Nanobody substitutions against a ketosteroid isomerase-like protein

Target, a ketosteroid isomerase-like protein from Streptosporangiales: MDVIRGYYDAMRHKSADELAELYAEDAVHEFPFRMDGMPEALHGREQIRAAYTATWGASPFDVTDVRDVVVHRGLDPEVFVSEHTVVGTVAGQVLSVPGLLVLRVRDGLIVHNRDYMDATAVTRIRQAA

Starting nanobody, numbered sequentially along the chain: QVQLVESGGGLVQAGDSLTLSCAASGRTETLLNMGWFRQHPGKEREFVASISRIGGKTYYADSVKGRFTISRDDVKNMVYLQMNSLKPEDTAVYYCAANFTFMKLRDPEDVDYWGQGTQVTVSS

This is the structural model for those sequences.
């Protein structure tokens, strides 16, 4: 649906502003597979914007594609699960980072995102650099 | 590109206080965590304190807890380390540090940007 397409477009563009506008003002973005030292969650659209402004603004991982997208509708019609693979380069090396989002969408906006990110991606990007 | 410049180091007596400052310039919107590490002669850099843009949460090494306070001013792009009740074992080169990832600063490997360092010497 439109918000999921927008999410992957923001990821392709590494645009924190595009990403943040997909969230409700008081939305929560969680990291269930967080490594020790990561925040449990980002609270609110503006905290989400600030966090991704920093990390997407500085990361050497140059996104070239988001592929293998499979969307599953939950029994609750507000709930969606979206699988994906982010492909990019760092220092000429190609990396593929699989991921999964469990989203609650209300009135066309994300109110809750459980971002099951590959927590080792930070290490792999750093090592490839 | 980000540059970090420390100031405020010097020679003080045991029990004194000192404030270190770190000015950040360049793409400062990419700084998620900022903090301080220190390096004793012949040792590797060790964590002192950090502060996150996410909720302003602070973290301290056990050796400085209760004596040091970290703060940041995102409008001025400054981070400060207030060091109270200084001891001779606090003698070290202090480095401003920052990163752009979600990982809090804890190990030198978590750091993306380093300052050049400022000497703090605490005489007995």
């Amino acid at each position: 649906m439109d918000v999921i397409r927008g999410y992957y477009d923001a990821m392709r563009h590494k645009s924190a502003d595009e990403l943040a506008e997909l969230y409700a003002e008081d939305a929560v973005h969680e990291f269930p597979f967080r490594m020790d030292g990561m925040p449990e969650a980002l609270h609110g659209r503006e905290q989400i914007r600030a966090a991704y402004t920093a990390t997407w603004g500085a990361s050497p991982f140059d996104v070239t594609d988001v592929r293998d997208v499979v969307v599953h509708r939950g029994l609750d019609p507000e709930v969606f699960v979206s699988e994906h693979t982010v492909v990019g380069t760092v220092a000429g090396q190609v990396l593929s980072v699989p991921g999964l989002l469990v989203l609650r969408v209300r009135d066309g906006l994300i109110v809750h995102n459980r971002d099951y990110m590959d927590a080792t991606a930070v290490t792999r990007i750093r090592q490839a650099a | 590109q980000v540059q970090l410049v420390e100031s405020g180091g010097g020679l003080v007596q045991a029990g004194d206080s000192l404030t270190l400052s770190c000015a950040a310039s360049g793409r400062t919107e990419t700084l998620l965590n900022m903090g301080w590490f220190r390096q004793h002669p012949g040792k590797e850099r060790e964590f002192v304190a950090s502060i996150s843009r996410i909720g302003g949460k602070t973290y301290y090494a056990d050796s400085v807890k209760g004596r040091f306070t970290i703060s940041r001013d995102d409008v001025k792009n400054m981070v400060y380390l207030q060091m109270n009740s200084l001891k001779p074992e606090d003698t070290a080169v202090y480095y401003c540090a920052a990163n752009f990832t979600f990982m809090k600063l804890r190990d030198p490997e978590d750091v993306d940007y380093w300052g050049q360092g400022t000497q703090v010497t605490v005489s007995s």

Every structure and binding effect described here was predicted by computation, not measured.

The first mutant combined p.Glu29Ser in CDR1 with p.Phe100Trp and p.Met103Gly in CDR3. On the target, Glu29 had touched Thr53, Phe100 had lain against Ala58, Ser59 and Pro60 with a backbone hydrogen bond to Thr55, and Met103 had covered Gly37 and Met38. The combination seemed to hurt predicted binding badly, so the starting design remained the reference. No reliable pose emerged, and no single substitution could be blamed.

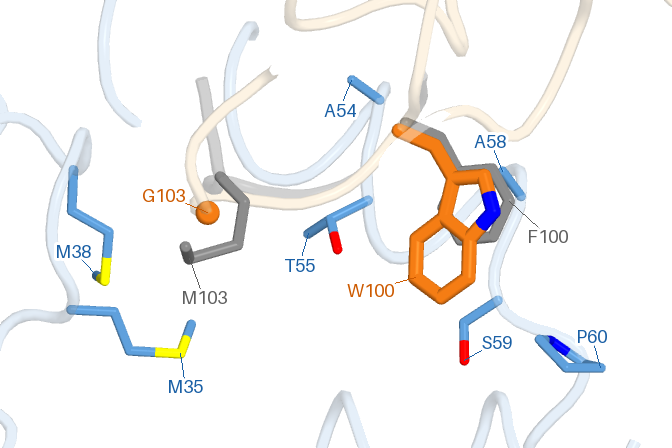
Substitutions p.Phe100Trp and p.Met103Gly (old side chains gray, new orange) near target Met38, Thr55 and Ala58 to Pro60 (blue). Dashes in these pictures mark polar contacts in a single prediction; the text goes by what most predictions agree on, which may be fewer bonds.

The substitution p.Thr30Tyr replaced a CDR1 residue resting on target Ala54, Gly57 and Ala58. Relative to the reference, it was predicted to bind better and became the new reference. Tyr30 packed against Gly57 and Ala58 and hydrogen-bonded to the Gly57 backbone, while binder Arg27 lost its bond to that backbone and Phe100 its bond to target Thr55. A flat ring may suit a helix end whose small residues leave it exposed.

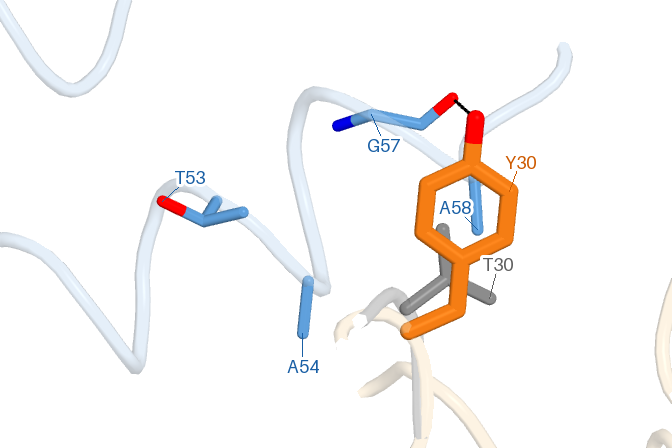
Substitution p.Thr30Tyr beside target Ala54, Gly57 and Ala58.

Next, p.Tyr30Arg exchanged that ring on target Gly57 and Ala58 for a flexible, charged chain. The variant showed greatly reduced predicted binding and was dropped. Arg30 kept the same packing and hydrogen bond, although binder Arg106 lost its hold on target Asp36. The local contacts did not explain so large a fall.

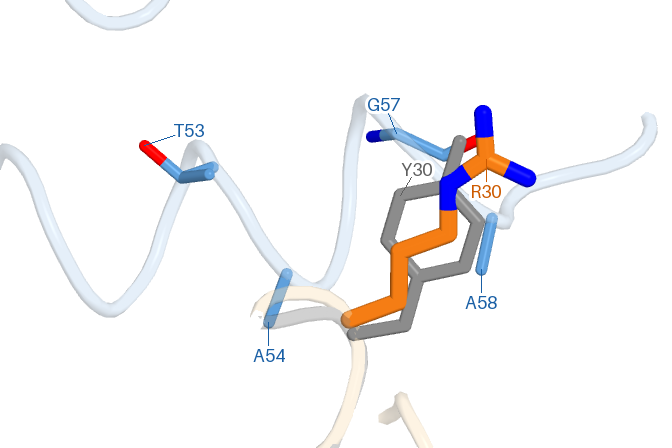
Substitution p.Tyr30Arg beside target Gly57 and Ala58.

In CDR3, p.Phe100Trp was made alone, enlarging the ring that lay on target Ala58, Ser59 and Pro60. The change seemed to help in the prediction and was carried forward. Trp100 kept those contacts and reached target Thr55, while binder Phe102 gained target Leu42. The broader indole probably covered this stretch more fully.

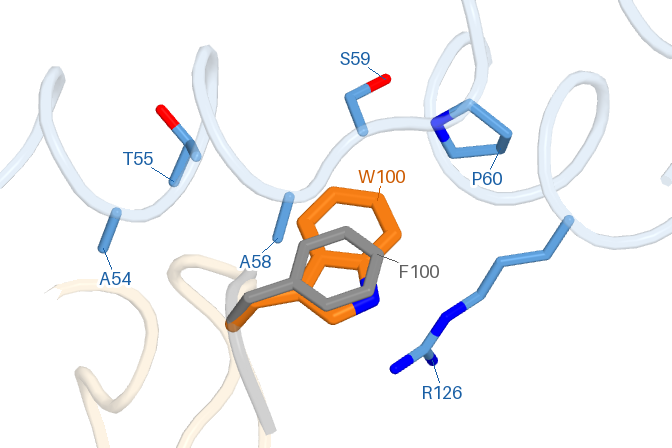
Substitution p.Phe100Trp against target Thr55, Ala58, Ser59 and Pro60.

With Trp100 in place, p.Tyr30Arg again removed the tyrosine bound to target Gly57 and Ala58. Relative to the reference, it was expected to bind far worse, and Tyr30 stayed. The complex could not be modelled with confidence, leaving no contacts to interpret.

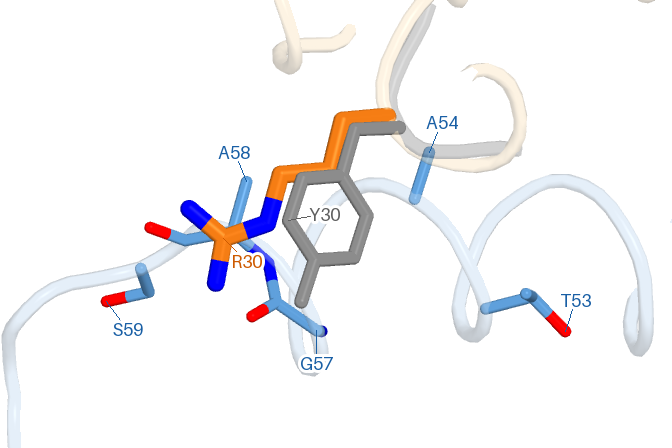
Substitution p.Tyr30Arg, overlaid on the earlier pose near target Gly57 and Ala58.

In CDR2, p.Lys57Phe altered a residue that had no consistent contact with the target. The variant showed reduced predicted binding and was set aside. The phenylalanine found no steady partner either, and binder Leu32, Ile54 and Phe102 lost target Ala51, Pro39 and Leu42, respectively. The effect was presumably indirect, perhaps through a shift in the loops.

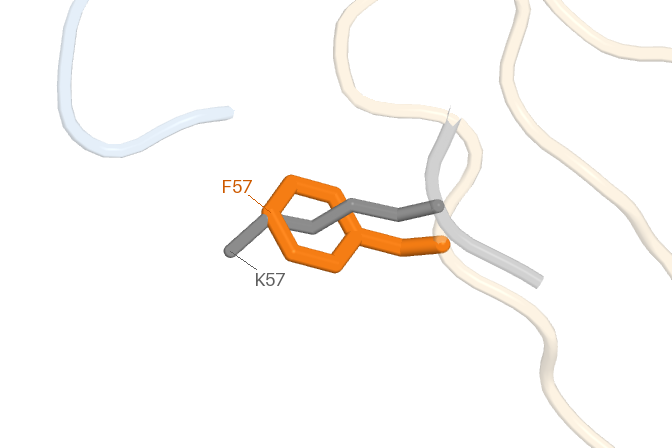
Substitution p.Lys57Phe, with no target residue near enough to draw.

Another mutant joined p.Tyr30Arg and p.Leu31Ile in CDR1 with p.Thr101Val in CDR3. Tyr30 had held target Gly57 and Ala58, Leu31 had grazed Ala54, and Thr101 had touched Val122. Together they seemed to hurt modelled binding severely, and none was kept. Arg30 lay on target Ala58 and Pro60 without the hydrogen bond, Ile31 brushed Ala58, and Val101 touched Val122 and Arg126. Contacts elsewhere were rearranged too. Arginine was a plausible culprit, given its earlier results, but its share was not isolated.

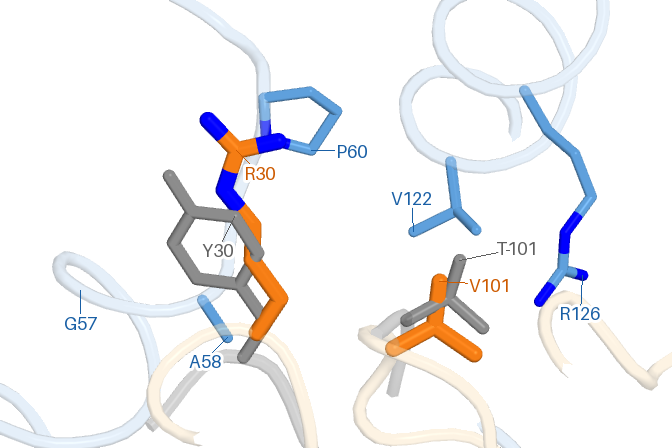
Substitutions p.Tyr30Arg and p.Thr101Val near target Ala58, Pro60, Val122 and Arg126, with the old binder overlaid on the new pose.

On its own, p.Glu29Ser shortened the CDR1 side chain that leaned on target Thr53. Relative to the reference, it was predicted to bind worse, so Glu29 was retained. Ser29 only skimmed target Thr53 and Ala54, which suggested that it was too short to pack against the helix.

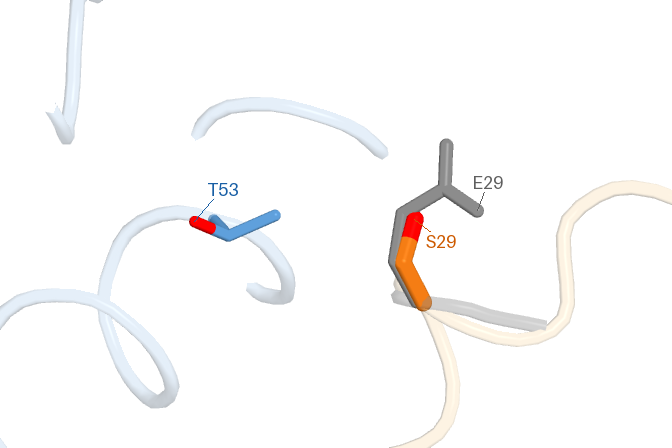
Substitution p.Glu29Ser beside target Thr53.

The single substitution p.Thr101Val swapped a hydroxyl for a methyl group next to target Val122. The variant showed reduced predicted binding and was not kept. Val101 touched both Val122 and Arg126 of the target, while contacts shifted nearby: binder Met103, for example, gained target Met35 but lost Gly37. As the two side chains are similar in shape, threonine's hydroxyl may have mattered, although no bond from it to the target was seen.

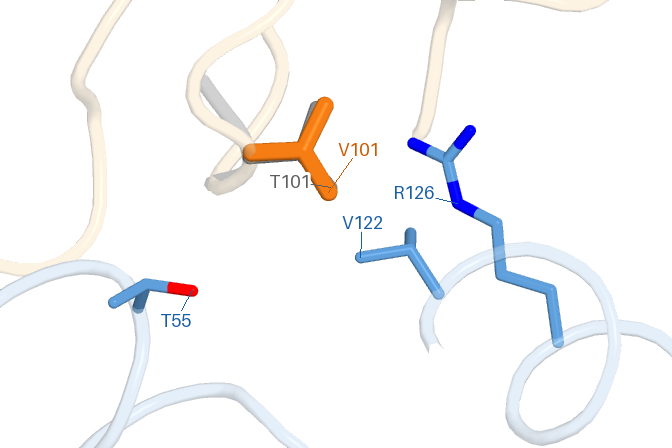
Substitution p.Thr101Val near target Val122 and Arg126.

The next mutant carried p.Leu31Ile and p.Leu32Ile in CDR1 and p.Phe102Leu in CDR3. Leu31 had grazed target Ala54, and Leu32 had packed against Ala51 and Ala54. Phe102 had sat in a largely hydrophobic patch of target Phe31, Met38, Pro39, Leu42, Ala51, Tyr52 and Thr55. The set seemed to help predicted binding, and this mutant became the reference. The isoleucines kept the leucines' contacts, while Leu102 retained only target Phe31 and Pro39. The shrunken footprint did not explain the gain, and no one substitution could be credited.

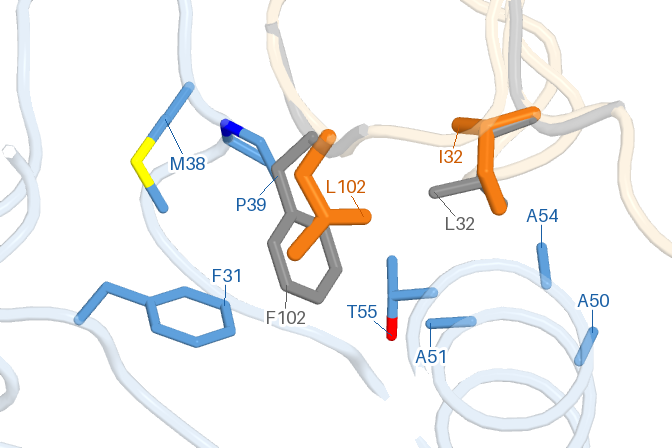
Substitutions p.Phe102Leu and p.Leu32Ile near target Phe31, Pro39, Ala51 and Ala54.

In this background, p.Tyr30Arg once more replaced the ring on target Gly57 and Ala58. Relative to the reference, it was expected to bind worse and was discarded. Arg30 again reproduced the packing and the hydrogen bond, so tyrosine's advantage may lie in its rigid, uncharged ring.

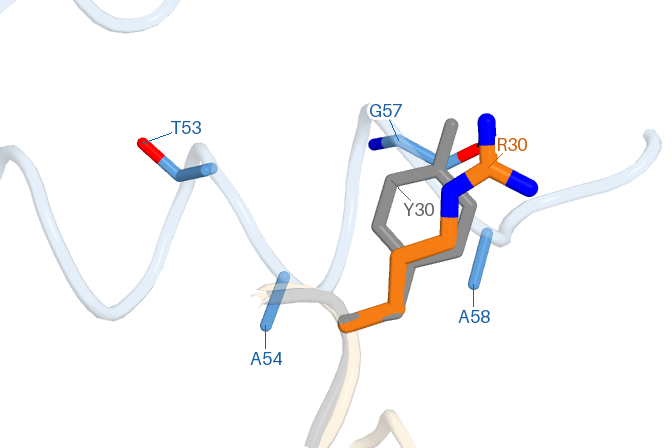
Substitution p.Tyr30Arg near target Ala54, Gly57 and Ala58.

With p.Thr101Tyr, a large ring replaced the threonine that now touched target Val122 and Arg126. The variant showed sharply reduced predicted binding, and Thr101 stayed. Tyr101 kept both contacts and even added a hydrogen bond to Arg126, so the contacts offered no explanation. Taken with the valine result, this suggested a need for a side chain both small and polar.

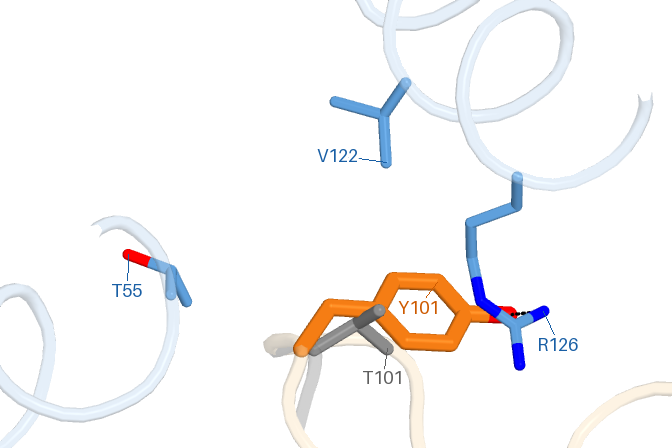
Substitution p.Thr101Tyr near target Val122 and Arg126.

A further mutant combined p.Tyr30Gly, p.Leu102Asn and p.Asp110Gly. On the target, Tyr30 had held Gly57 and Ala58, Leu102 had packed against Phe31 and Pro39, and the backbone of Asp110 in CDR3 had bonded to Arg126. The changes seemed to do great harm to predicted binding and were dropped. No dependable pose was found. Losing a ring, making a hydrophobic contact polar and loosening the loop could each have contributed.

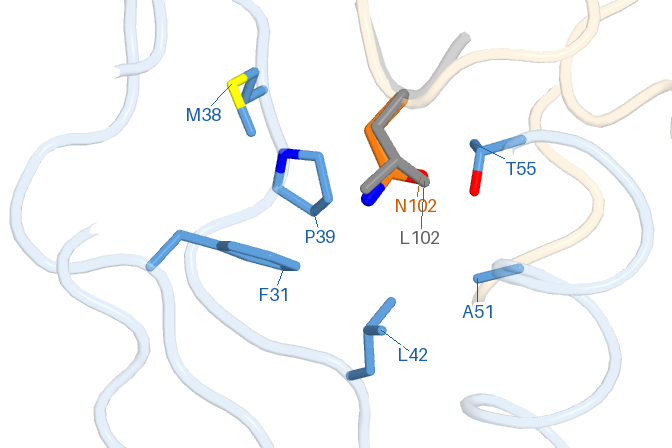
Substitution p.Leu102Asn, overlaid on the earlier pose near target Phe31 and Pro39.

The substitution p.Leu102Tyr put a phenol where leucine met target Phe31 and Pro39. Relative to the reference, it was predicted to bind far worse and was not adopted. Its placement on the target was uncertain. Since phenylalanine had fitted here in earlier designs, the likelier problem was the hydroxyl, which adds length and is costly to bury.

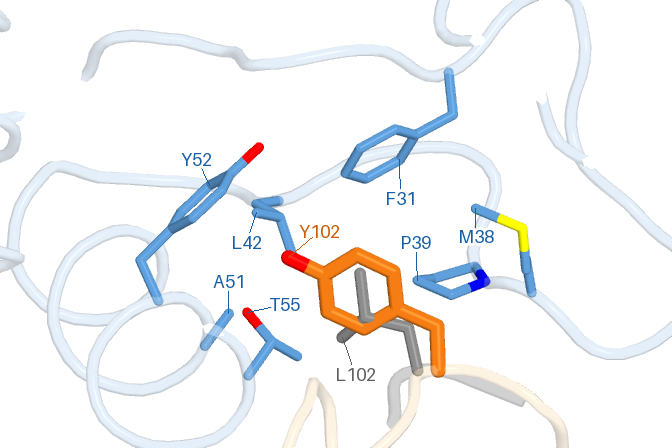
Substitution p.Leu102Tyr near target Phe31, Met38, Pro39 and Tyr52.

At the same position, p.Leu102Val shortened the side chain facing target Phe31 and Pro39. The variant showed much weaker predicted binding, so Leu102 remained. Again no convincing pose was obtained. Valine, though nonpolar, may have lacked the reach of leucine or phenylalanine.

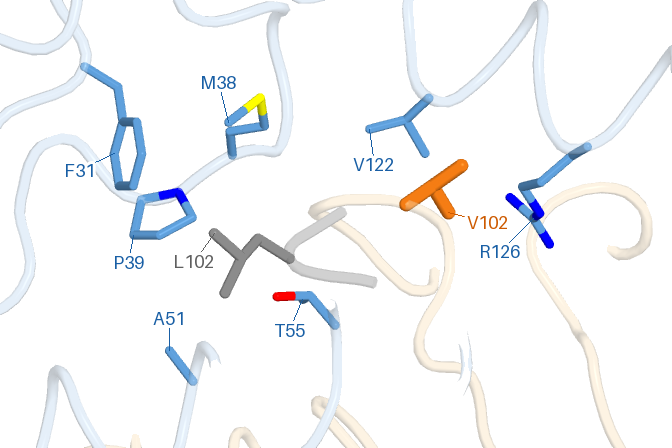
Substitution p.Leu102Val, overlaid on the earlier pose near target Phe31 and Pro39.

In CDR1, p.Ile32Asp introduced a charge where isoleucine packed against target Ala51 and Ala54. The change seemed to hurt heavily in the prediction and was rejected. The model gave no trustworthy pose, plausibly because alanine methyl groups offer a carboxylate nothing in return for the water it must shed.

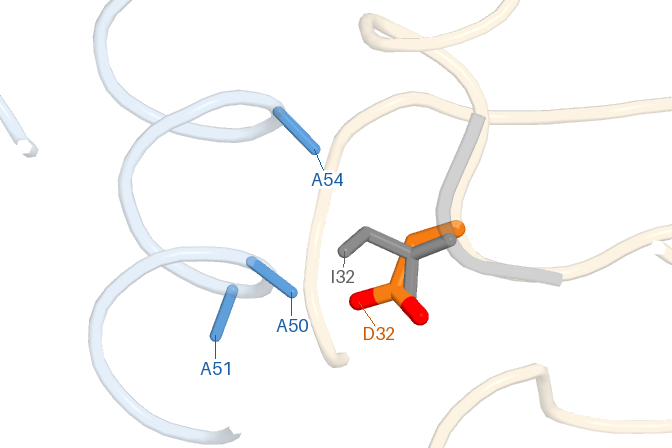
Substitution p.Ile32Asp facing target Ala50, Ala51 and Ala54.

In CDR2, p.Gly55Thr added a side chain where the binder only brushed target Gln47. Relative to the reference, it was predicted to bind about the same, and the glycine was kept. The threonine likewise just grazed Gln47, while binder Ile54 traded target Leu42 for Ala50. This position probably lay too near the rim for a small side chain to matter.

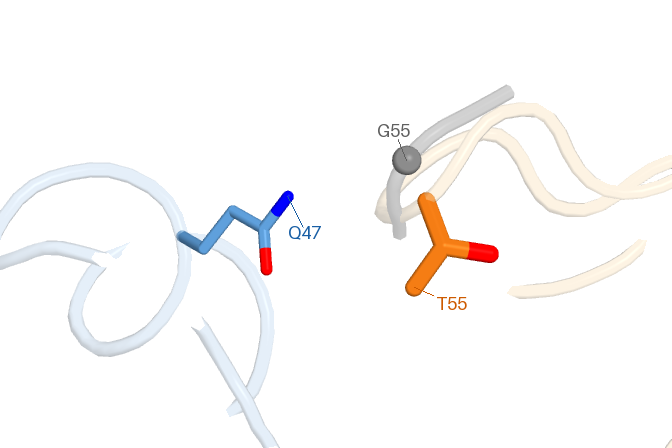
Substitution p.Gly55Thr beside target Gln47.

The best design overall carried p.Thr30Tyr, p.Leu31Ile, p.Leu32Ile, p.Phe100Trp and p.Phe102Leu. Its interface was modelled with confidence, and it was predicted to bind far better than the starting nanobody.

Final sequence: QVQLVESGGGLVQAGDSLTLSCAASGRTEYIINMGWFRQHPGKEREFVASISRIGGKTYYADSVKGRFTISRDDVKNMVYLQMNSLKPEDTAVYYCAANWTLMKLRDPEDVDYWGQGTQVTVSS

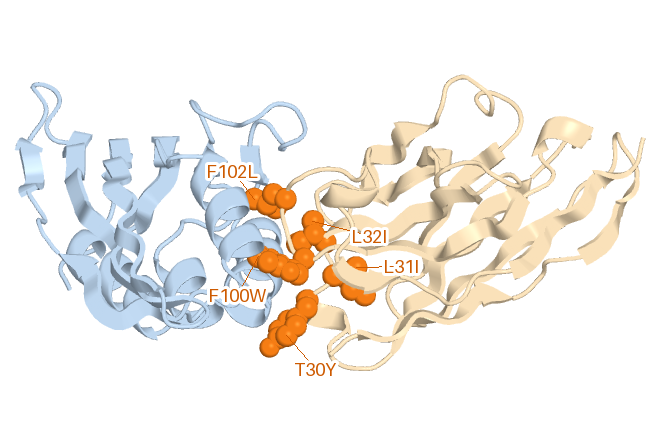
The final complex, with the target pale blue, the binder pale orange and the side chains that differ from the start as orange spheres.

Overall, the predictions favored aromatic rings on the target's stretch from Thr55 to Pro60: binder Tyr30 at Gly57 and Ala58, and Trp100 reaching to Pro60. They favored nonpolar side chains at binder position 32 (isoleucine or leucine), against target Ala51 and Ala54, and at 102 (leucine or phenylalanine), against target Phe31 and Pro39. Glutamate was preferred at 29, on target Thr53, and the small, polar threonine at 101, beside target Val122 and Arg126.

The final model also relied on contacts never tested singly. Binder Ile54 packed against target Leu42, Gln47 and Ala51, Met103 covered Gly37 and Met38, and Lys104 made a backbone hydrogen bond with Gly37. Target Arg126 was held by the backbones of binder Glu109 and Asp110 and by a salt bridge from Asp112.

In the binder, the predictions argued against serine at 29, arginine at 30, aspartate at 32, phenylalanine at 57, and valine or tyrosine at either 101 or 102. Added contacts or an extra hydrogen bond did not by themselves mean better predicted binding.